Client: What chemical problem does this site pose? The target is an iron-responsive transcriptional regulator from Planctomycetota, possibly just one domain, and the starting design is a 92-residue minibinder.

Target sequence: MPERFLLQVLRNLVNEGILKSTRGVDGGYRLAKPLAQITMLDVVEAIDGPVQPELPQINGLTPQSQKKLAEVLGDVAADAKKRLAAVTLAQLKPAPNPAANGSKVRRTG

Starting binder: DDDDDVDSVDEILLKFAKFLRKKLERKAKDDPEAKPAVKEFSKRFKPVLGLAAGVVAFLIIADRQGEEISESELIAEAKKAADRFSKRFSSS

Computed backbone of the complex, before any changes:
Amino acid sequence: MPERFLLQVLRNLVNEGILKSTRGVDGGYRLAKPLAQITMLDVVEAIDGPVQPELPQINGLTPQSQKKLAEVLGDVAADAKKRLAAVTLAQLKPAPNPAANGSKVRRTG
Amino acid sequence: DDDDDVDSVDEILLKFAKFLRKKLERKAKDDPEAKPAVKEFSKRFKPVLGLAAGVVAFLIIADRQGEEISESELIAEAKKAADRFSKRFSSS
């Protein structure tokens, strides 16, 4: 996974109001809003752009097939948006947590 | 079945990916002319879901710790989670 792409995802998360950058030499981030106000759809759209029906140009498709494709993708996109928007990050557990290496975080217990 | 009673990020995203795949495949069965487009749509969302798993896990950890998160740590954790999700997704 190219680091440059992940940096762009970070910028998108800031632009969408999910993260805010903090001032400092380390270039740190904090959440800009509570997890209960962040949906899975927000994260997916920060990565890939709005989940919407797109008609890829596919060689060999007739106009009728392209119309059916748009309909199928539209139905799937609508369902995807609905399901992703119904999941807030507050509803999720952080599993797996293999290690917060390099940070001060340690499990107590 | 390591996480039988867990609402983990990976588990929810994997269920979502299977749901979308099944829905797309059903549509392609009803209309074979849609198969190439369904295939292209599926290719697009797999890497996105893997990265989303990493980003979401990281955001939840950051919230629990109440700490600022360095850019390099966020990138490292996102890469780890995306790799893990891709392996699970490919073997399913």

Consultant: The binder must cover a broad, mostly helical surface rich in leucine and valine while accommodating the charged side chains scattered along it. All structures and binding effects here are computed, not measured. Each variant edits the binder and is compared with the reference, the best design so far.

Client: The binder's Glu40, in helix 2, has no steady target contact. Does alanine in place of Glu40 strengthen binding?

Consultant: Yes, it is predicted to, and this becomes the reference. Alanine only grazes the target's Pro56, so contacts explain little. Removing a charge near nonpolar residues, or stabilizing the helix, may help.

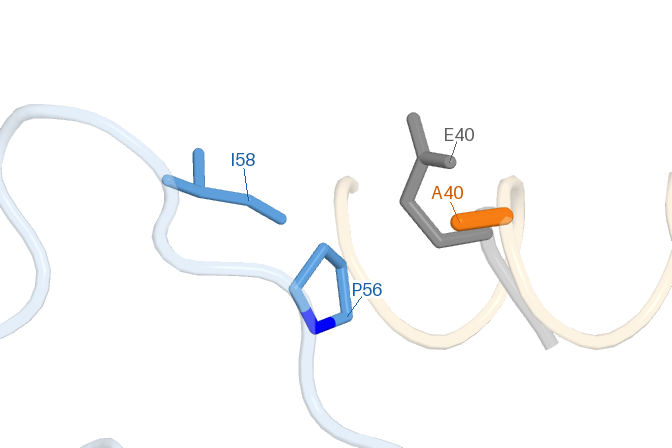
Alanine in place of Glu40 near the target's Pro56 and Ile58, with the old side chain gray, the new one orange and target residues blue. Each close-up shows one of several predicted models, with close polar atoms joined by dashes; the text counts only contacts that most of the models share.

Client: The binder's loop residue Glu68 rests against the target's Thr22 and hydrogen-bonds to it. Does glycine in place of Glu68 enhance affinity?

Consultant: No, predicted affinity is comparable, so the reference stays. Glycine loses Thr22 and just brushes the target's Tyr29 and Arg30. The hydrogen bond may be dispensable, or offset by new packing elsewhere.

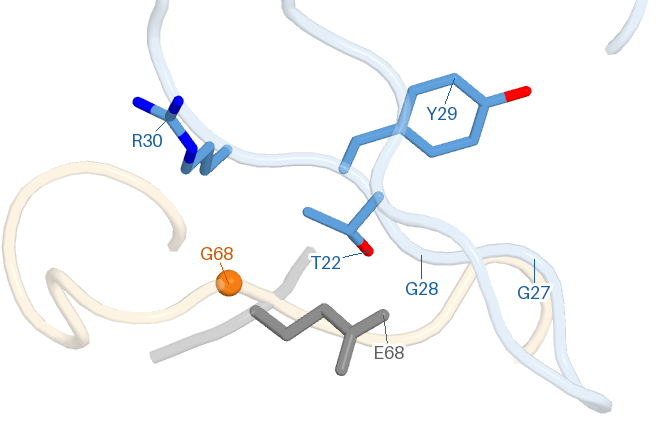
Glycine in place of Glu68, with the target's Thr22, Tyr29 and Arg30.

Client: In helix 1, Val6 grazes the target's Gln91 and Lys93, while Phe16 lies against its Ala80, Arg83 and Leu84. With alanine in place of Val6 and leucine in place of Phe16, how well does it bind?

Consultant: Probably less well, by prediction, so both are dropped. Ala6 skims the target's Pro94, and Leu16 no longer reaches Ala80. Losing the broad ring is a plausible cause, though the edits are not separated.

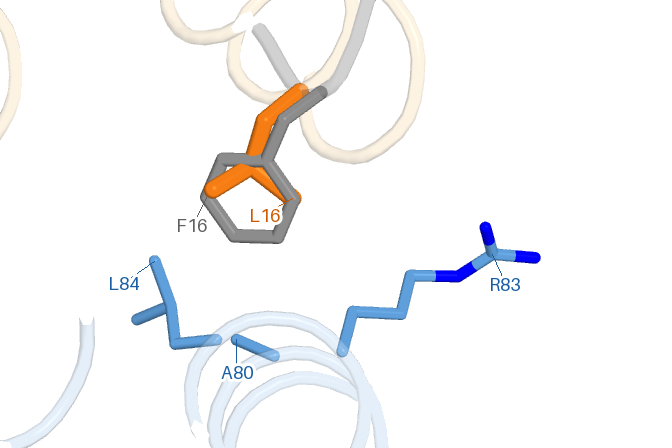
Leucine in place of Phe16, with the target's Ala80, Arg83 and Leu84.

Client: Leu59, in helix 2, sits against the target's Leu31. What does tyrosine in place of Leu59 do to affinity?

Consultant: It sharply reduces predicted affinity and is discarded. No reliable bound arrangement emerges, so new contacts cannot be described. A bulky ring with a hydroxyl probably does not fit this nonpolar pocket.

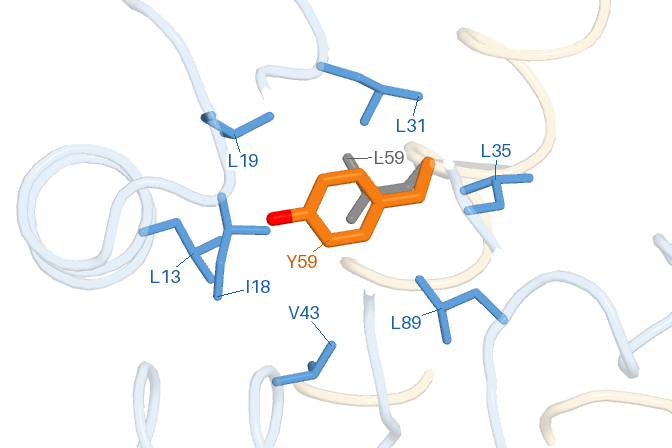
Tyrosine in place of Leu59, with target residues including Ile18, Leu19, Leu31 and Leu89.

Client: Ala37, also in helix 2, touches the target's Leu69. Does tyrosine in place of Ala37 tighten the binder's hold?

Consultant: No, modelled binding gets weaker, and alanine stays. Tyrosine adds the target's Pro56, Ile58 and Leu61, plus a hydrogen bond to the Ile58 backbone. But salt bridges from the binder's Lys27 and Asp31 to the target's Asp75 and Lys68 disappear, suggesting that the ring pushes neighboring parts out of position.

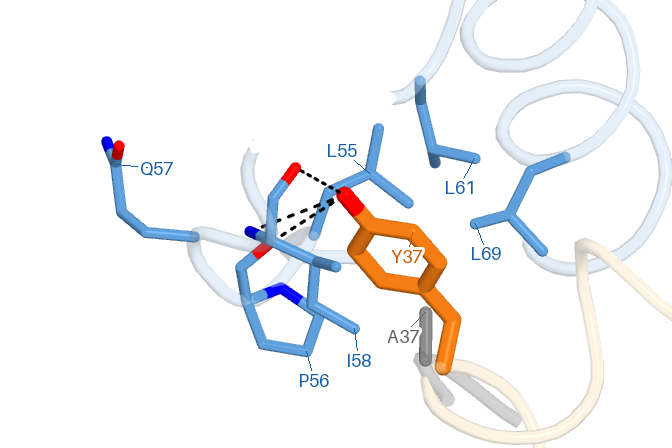
Tyrosine in place of Ala37, with the target's Pro56, Ile58, Leu61 and Leu69.

Client: Back to the binder's Glu68 and its hydrogen bond to the target's Thr22. Does aspartate in place of Glu68 give higher affinity?

Consultant: No, computed affinity is similar, and the reference stands. Aspartate keeps Thr22 and forms a salt bridge with the target's Arg30, while the binder's Asp31 loses its own. Given the glycine result, this side chain seems to matter little.

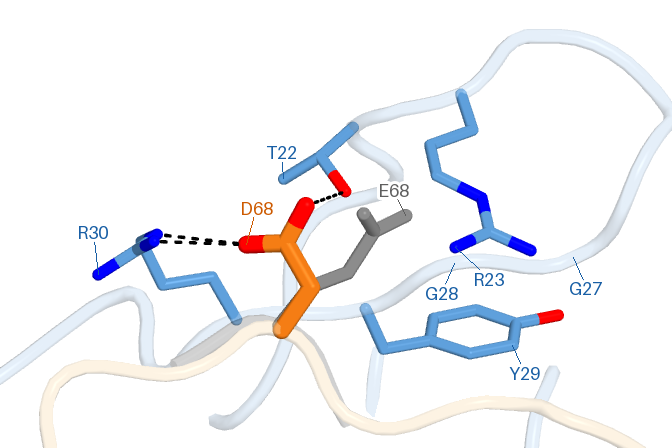
Aspartate in place of Glu68, with the target's Thr22 and Arg30.

Client: Leu51, in helix 2, nestles against the target's Phe5, Leu6 and Ile47. How does binding fare with phenylalanine in place of Leu51?

Consultant: It is expected to be worse, so leucine stays. The ring keeps those partners and adds the target's Met1, while the binder's Arg64 loses the target's Pro94. The contacts give no clear explanation; leucine's shape may simply fit better.

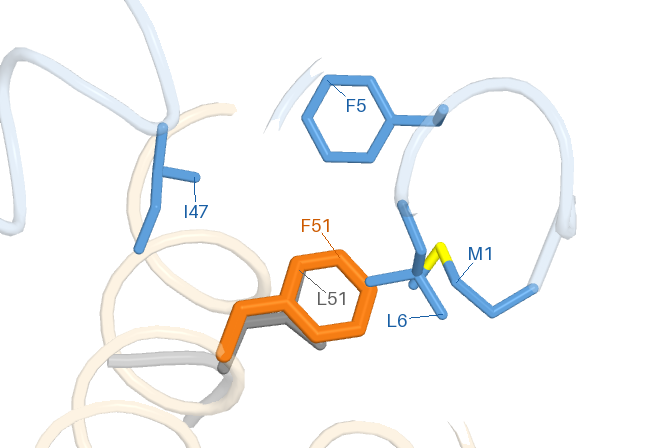
Phenylalanine in place of Leu51, with the target's Met1, Phe5, Leu6 and Ile47.

Client: In helix 1, Phe19 covers the target's Asp79 and Arg83, while Lys23 touches its Val76 and forms a salt bridge with Asp79. What do valine in place of Phe19 and arginine in place of Lys23 do to affinity?

Consultant: They reduce it in the prediction, and neither is kept. Valine hardly reaches Arg83. Arginine retains the salt bridge but leaves Val76 and brings its positive charge near Arg83. Lost packing and repulsion could both contribute.

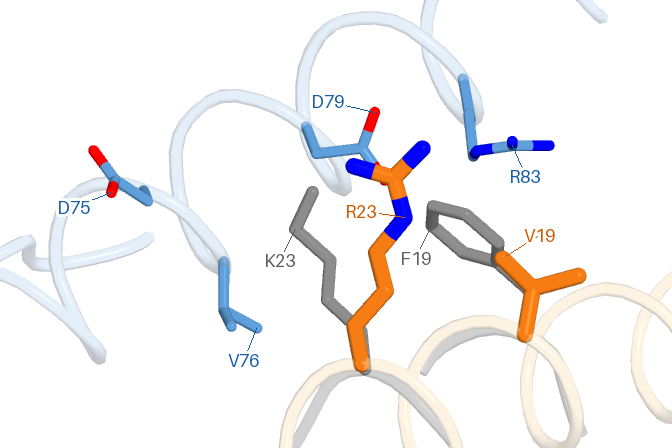
Arginine in place of Lys23 and valine in place of Phe19, with the target's Val76, Asp79 and Arg83.

Client: Does alanine in place of Phe19 alone, at that contact with the target's Asp79 and Arg83, strengthen binding?

Consultant: No, predicted binding weakens, so phenylalanine stays. Alanine scarcely touches Arg83, and the binder's Lys23 slips off the target's Val76. This isolates position 19 and suggests its ring provides useful cover for the arginine.

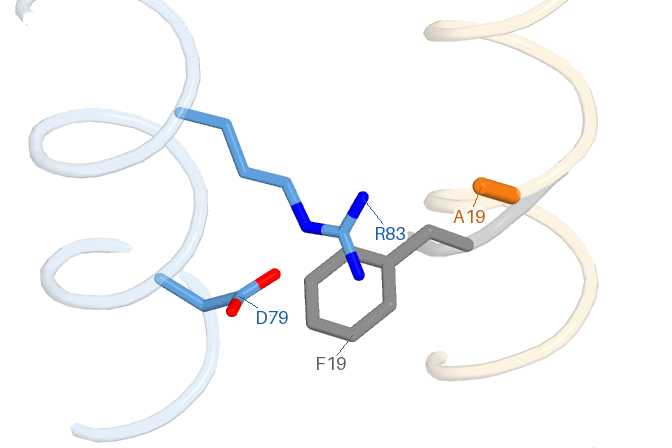
Alanine in place of Phe19, with the target's Asp79 and Arg83.

Client: The binder's Lys23 meets the target's Val76 and Asp79, and Leu51 meets its Phe5, Leu6 and Ile47. Do phenylalanine in place of Lys23 and phenylalanine in place of Leu51 enhance affinity?

Consultant: No, modelled affinity is diminished, and both are dropped. Phe23 has no lasting contact, forfeiting the salt bridge, and Phe51 trades Leu6 for the target's Met1. Phe51 already fares worse alone, so the cost of Phe23 is uncertain.

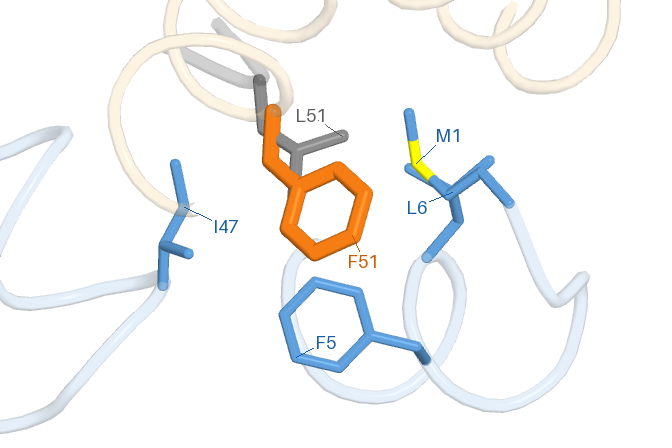
Phenylalanine in place of Leu51, with the target's Met1, Phe5, Leu6 and Ile47.

Client: Leu13, in helix 1, contacts the target's Met40, and Arg64, in helix 2, its Pro94. How well does it bind with glutamate in place of Leu13 and lysine in place of Arg64?

Consultant: Probably less well, according to the prediction, so the reference holds. Glu13 makes no steady contact, Lys64 only skims Pro94, and the binder's Phe16 shifts toward Met40. A charge beside methionine is the likelier problem, but neither edit is isolated.

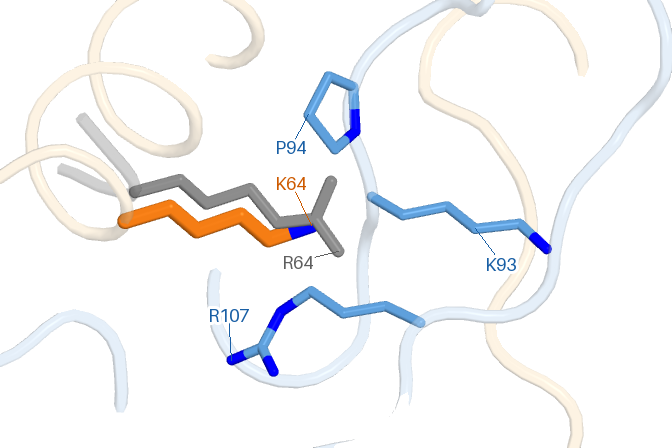
Lysine in place of Arg64, with the target's Lys93, Pro94 and Arg107.

Client: Ile12, in helix 1, leans on the target's Leu92. What does tryptophan in place of Ile12 do to affinity?

Consultant: It raises predicted affinity, and this becomes the reference, retaining Ala40. Tryptophan spans the target's Met40, Leu84, Val87 and Leu92, probably filling a nonpolar hollow that isoleucine leaves open. The binder's Asp63 also gains a salt bridge with the target's Lys93.

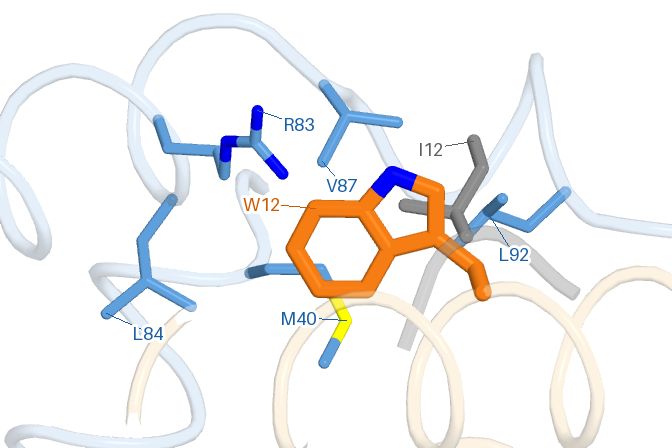
Tryptophan in place of Ile12, with the target's Met40, Leu84, Val87 and Leu92.

Client: Further along helix 1, Leu20 grazes the target's Val76 and Ala80, and Ala28 has no steady contact. Do glutamine in place of Leu20 and leucine in place of Ala28 strengthen the hold?

Consultant: Yes, computed binding strengthens, and both join the reference. Gln20 hydrogen-bonds to the target's Asp79 and rests on Ala80, while Leu28 reaches its Leu69 and Val72. Each seems matched to its surroundings, but the credit cannot be divided.

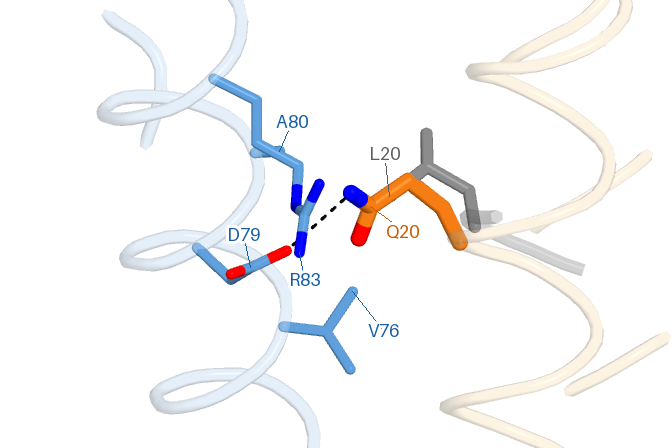
Glutamine in place of Leu20, with the target's Val76, Asp79, Ala80 and Arg83.

Client: Phe41, in helix 2, now lies against the target's Val76. Does tyrosine in place of Phe41 improve affinity?

Consultant: No, predicted affinity is comparable, and phenylalanine stays. The ring still meets Val76, and the added hydroxyl apparently finds no partner on the target.

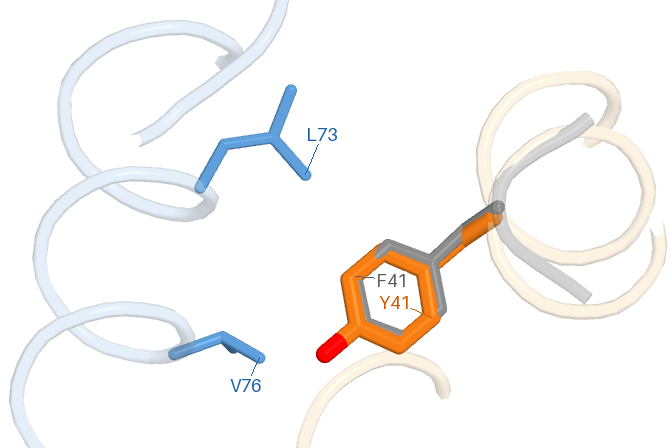
Tyrosine in place of Phe41, with the target's Leu73 and Val76.

Client: Ile60, in the same helix, touches the target's Lys93. How well does it bind with leucine in place of Ile60?

Consultant: Probably about as well, by prediction, so the reference is unchanged. Leucine lightly brushes the target's Leu35, Leu89 and Lys93, suggesting a loose fit that tolerates either isomer.

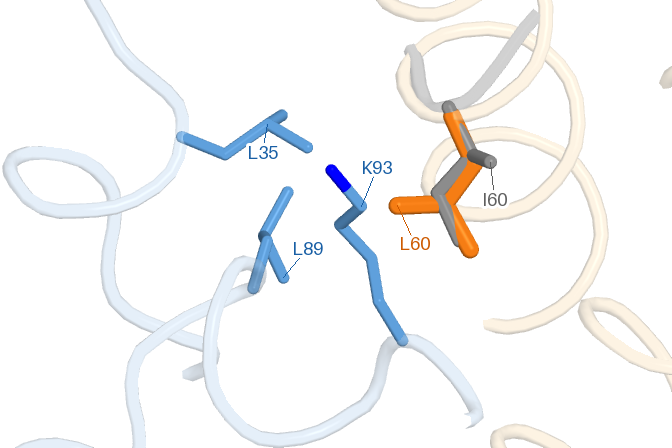
Leucine in place of Ile60, with the target's Leu35, Leu89 and Lys93.

Client: Nearby, Asp63 sits against the target's Leu31 and Leu35 and pairs with its Lys93. What does phenylalanine in place of Asp63 do to affinity?

Consultant: It lowers modelled affinity, so aspartate stays. The ring keeps both leucine contacts but cannot form the salt bridge, and the binder's Ser8 loses a hydrogen bond to the backbone of the target's Leu92. Those polar losses probably outweigh any nonpolar gain.

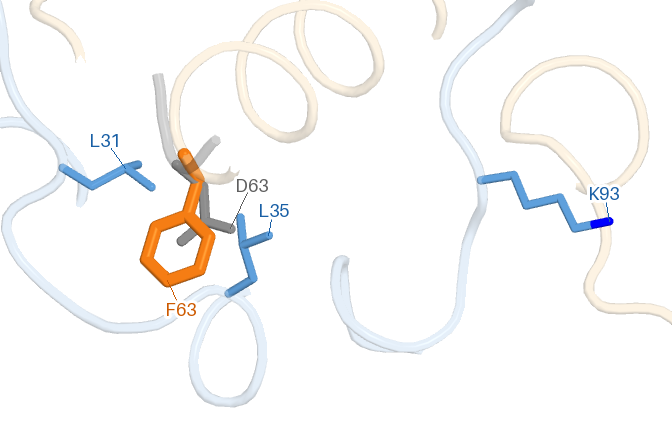
Phenylalanine in place of Asp63, with the target's Leu31, Leu35 and Lys93.

Client: Ala82, in helix 3, has no steady target contact. Does serine in place of Ala82 strengthen binding?

Consultant: No, predicted binding stays roughly where it is, and alanine remains. Serine only grazes the target's Met1, probably too peripherally to matter.

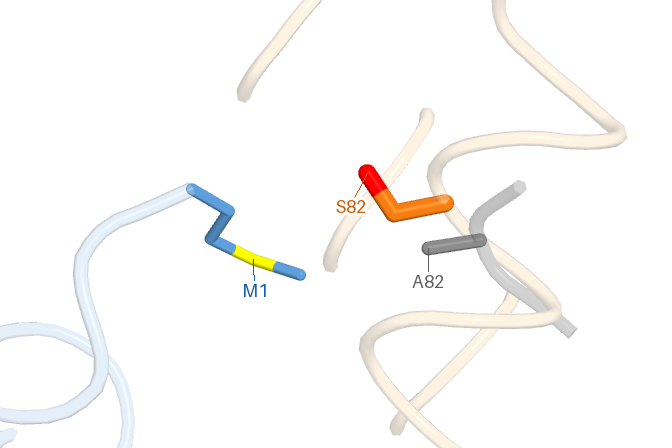
Serine in place of Ala82, with the target's Met1.

Client: Which design is best overall?

Consultant: The one carrying Trp12, Gln20, Leu28 and Ala40. It is predicted to bind far better than the start, with a confidently modelled interface.

Final binder: DDDDDVDSVDEWLLKFAKFQRKKLERKLKDDPEAKPAVKAFSKRFKPVLGLAAGVVAFLIIADRQGEEISESELIAEAKKAADRFSKRFSSS

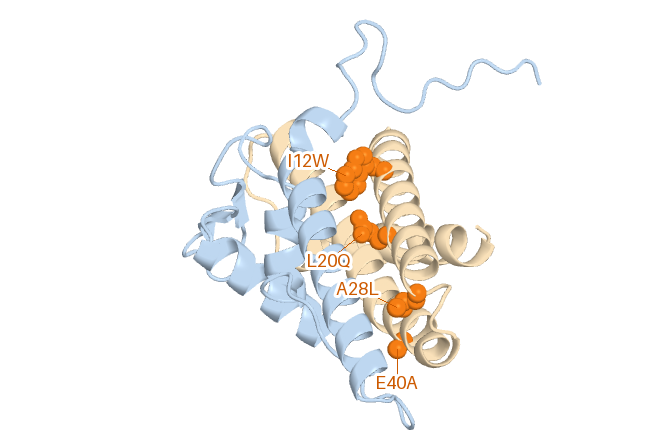
The final complex, with the target pale blue, the binder pale orange and side chains that differ from the start as orange spheres.

Client: So what does this target want from a binder?

Consultant: The predictions favor large side chains where there appears to be room. On binder helix 1, that means tryptophan at 12 against the target's Met40, Leu84, Val87 and Leu92, and phenylalanine at 19 over its Arg83. Glutamine at 20, beside the target's Asp79, and leucine at 28, against its Leu69 and Val72, are favored as a pair. The binder's Leu13, Phe16 and Lys23 look worth keeping, though the evidence comes only from paired edits.

On helix 2, the predictions favor alanine at 37 and 40, leucine at 51 and 59, and aspartate at 63 facing the target's Lys93. Binder positions 41, 60, 68 and 82 tolerate the alternatives tried. Avoid shrinking the binder's Phe19 or putting the tested aromatic rings at 37, 51, 63 and especially 59: an added ring can touch more of this target and still lower predicted affinity.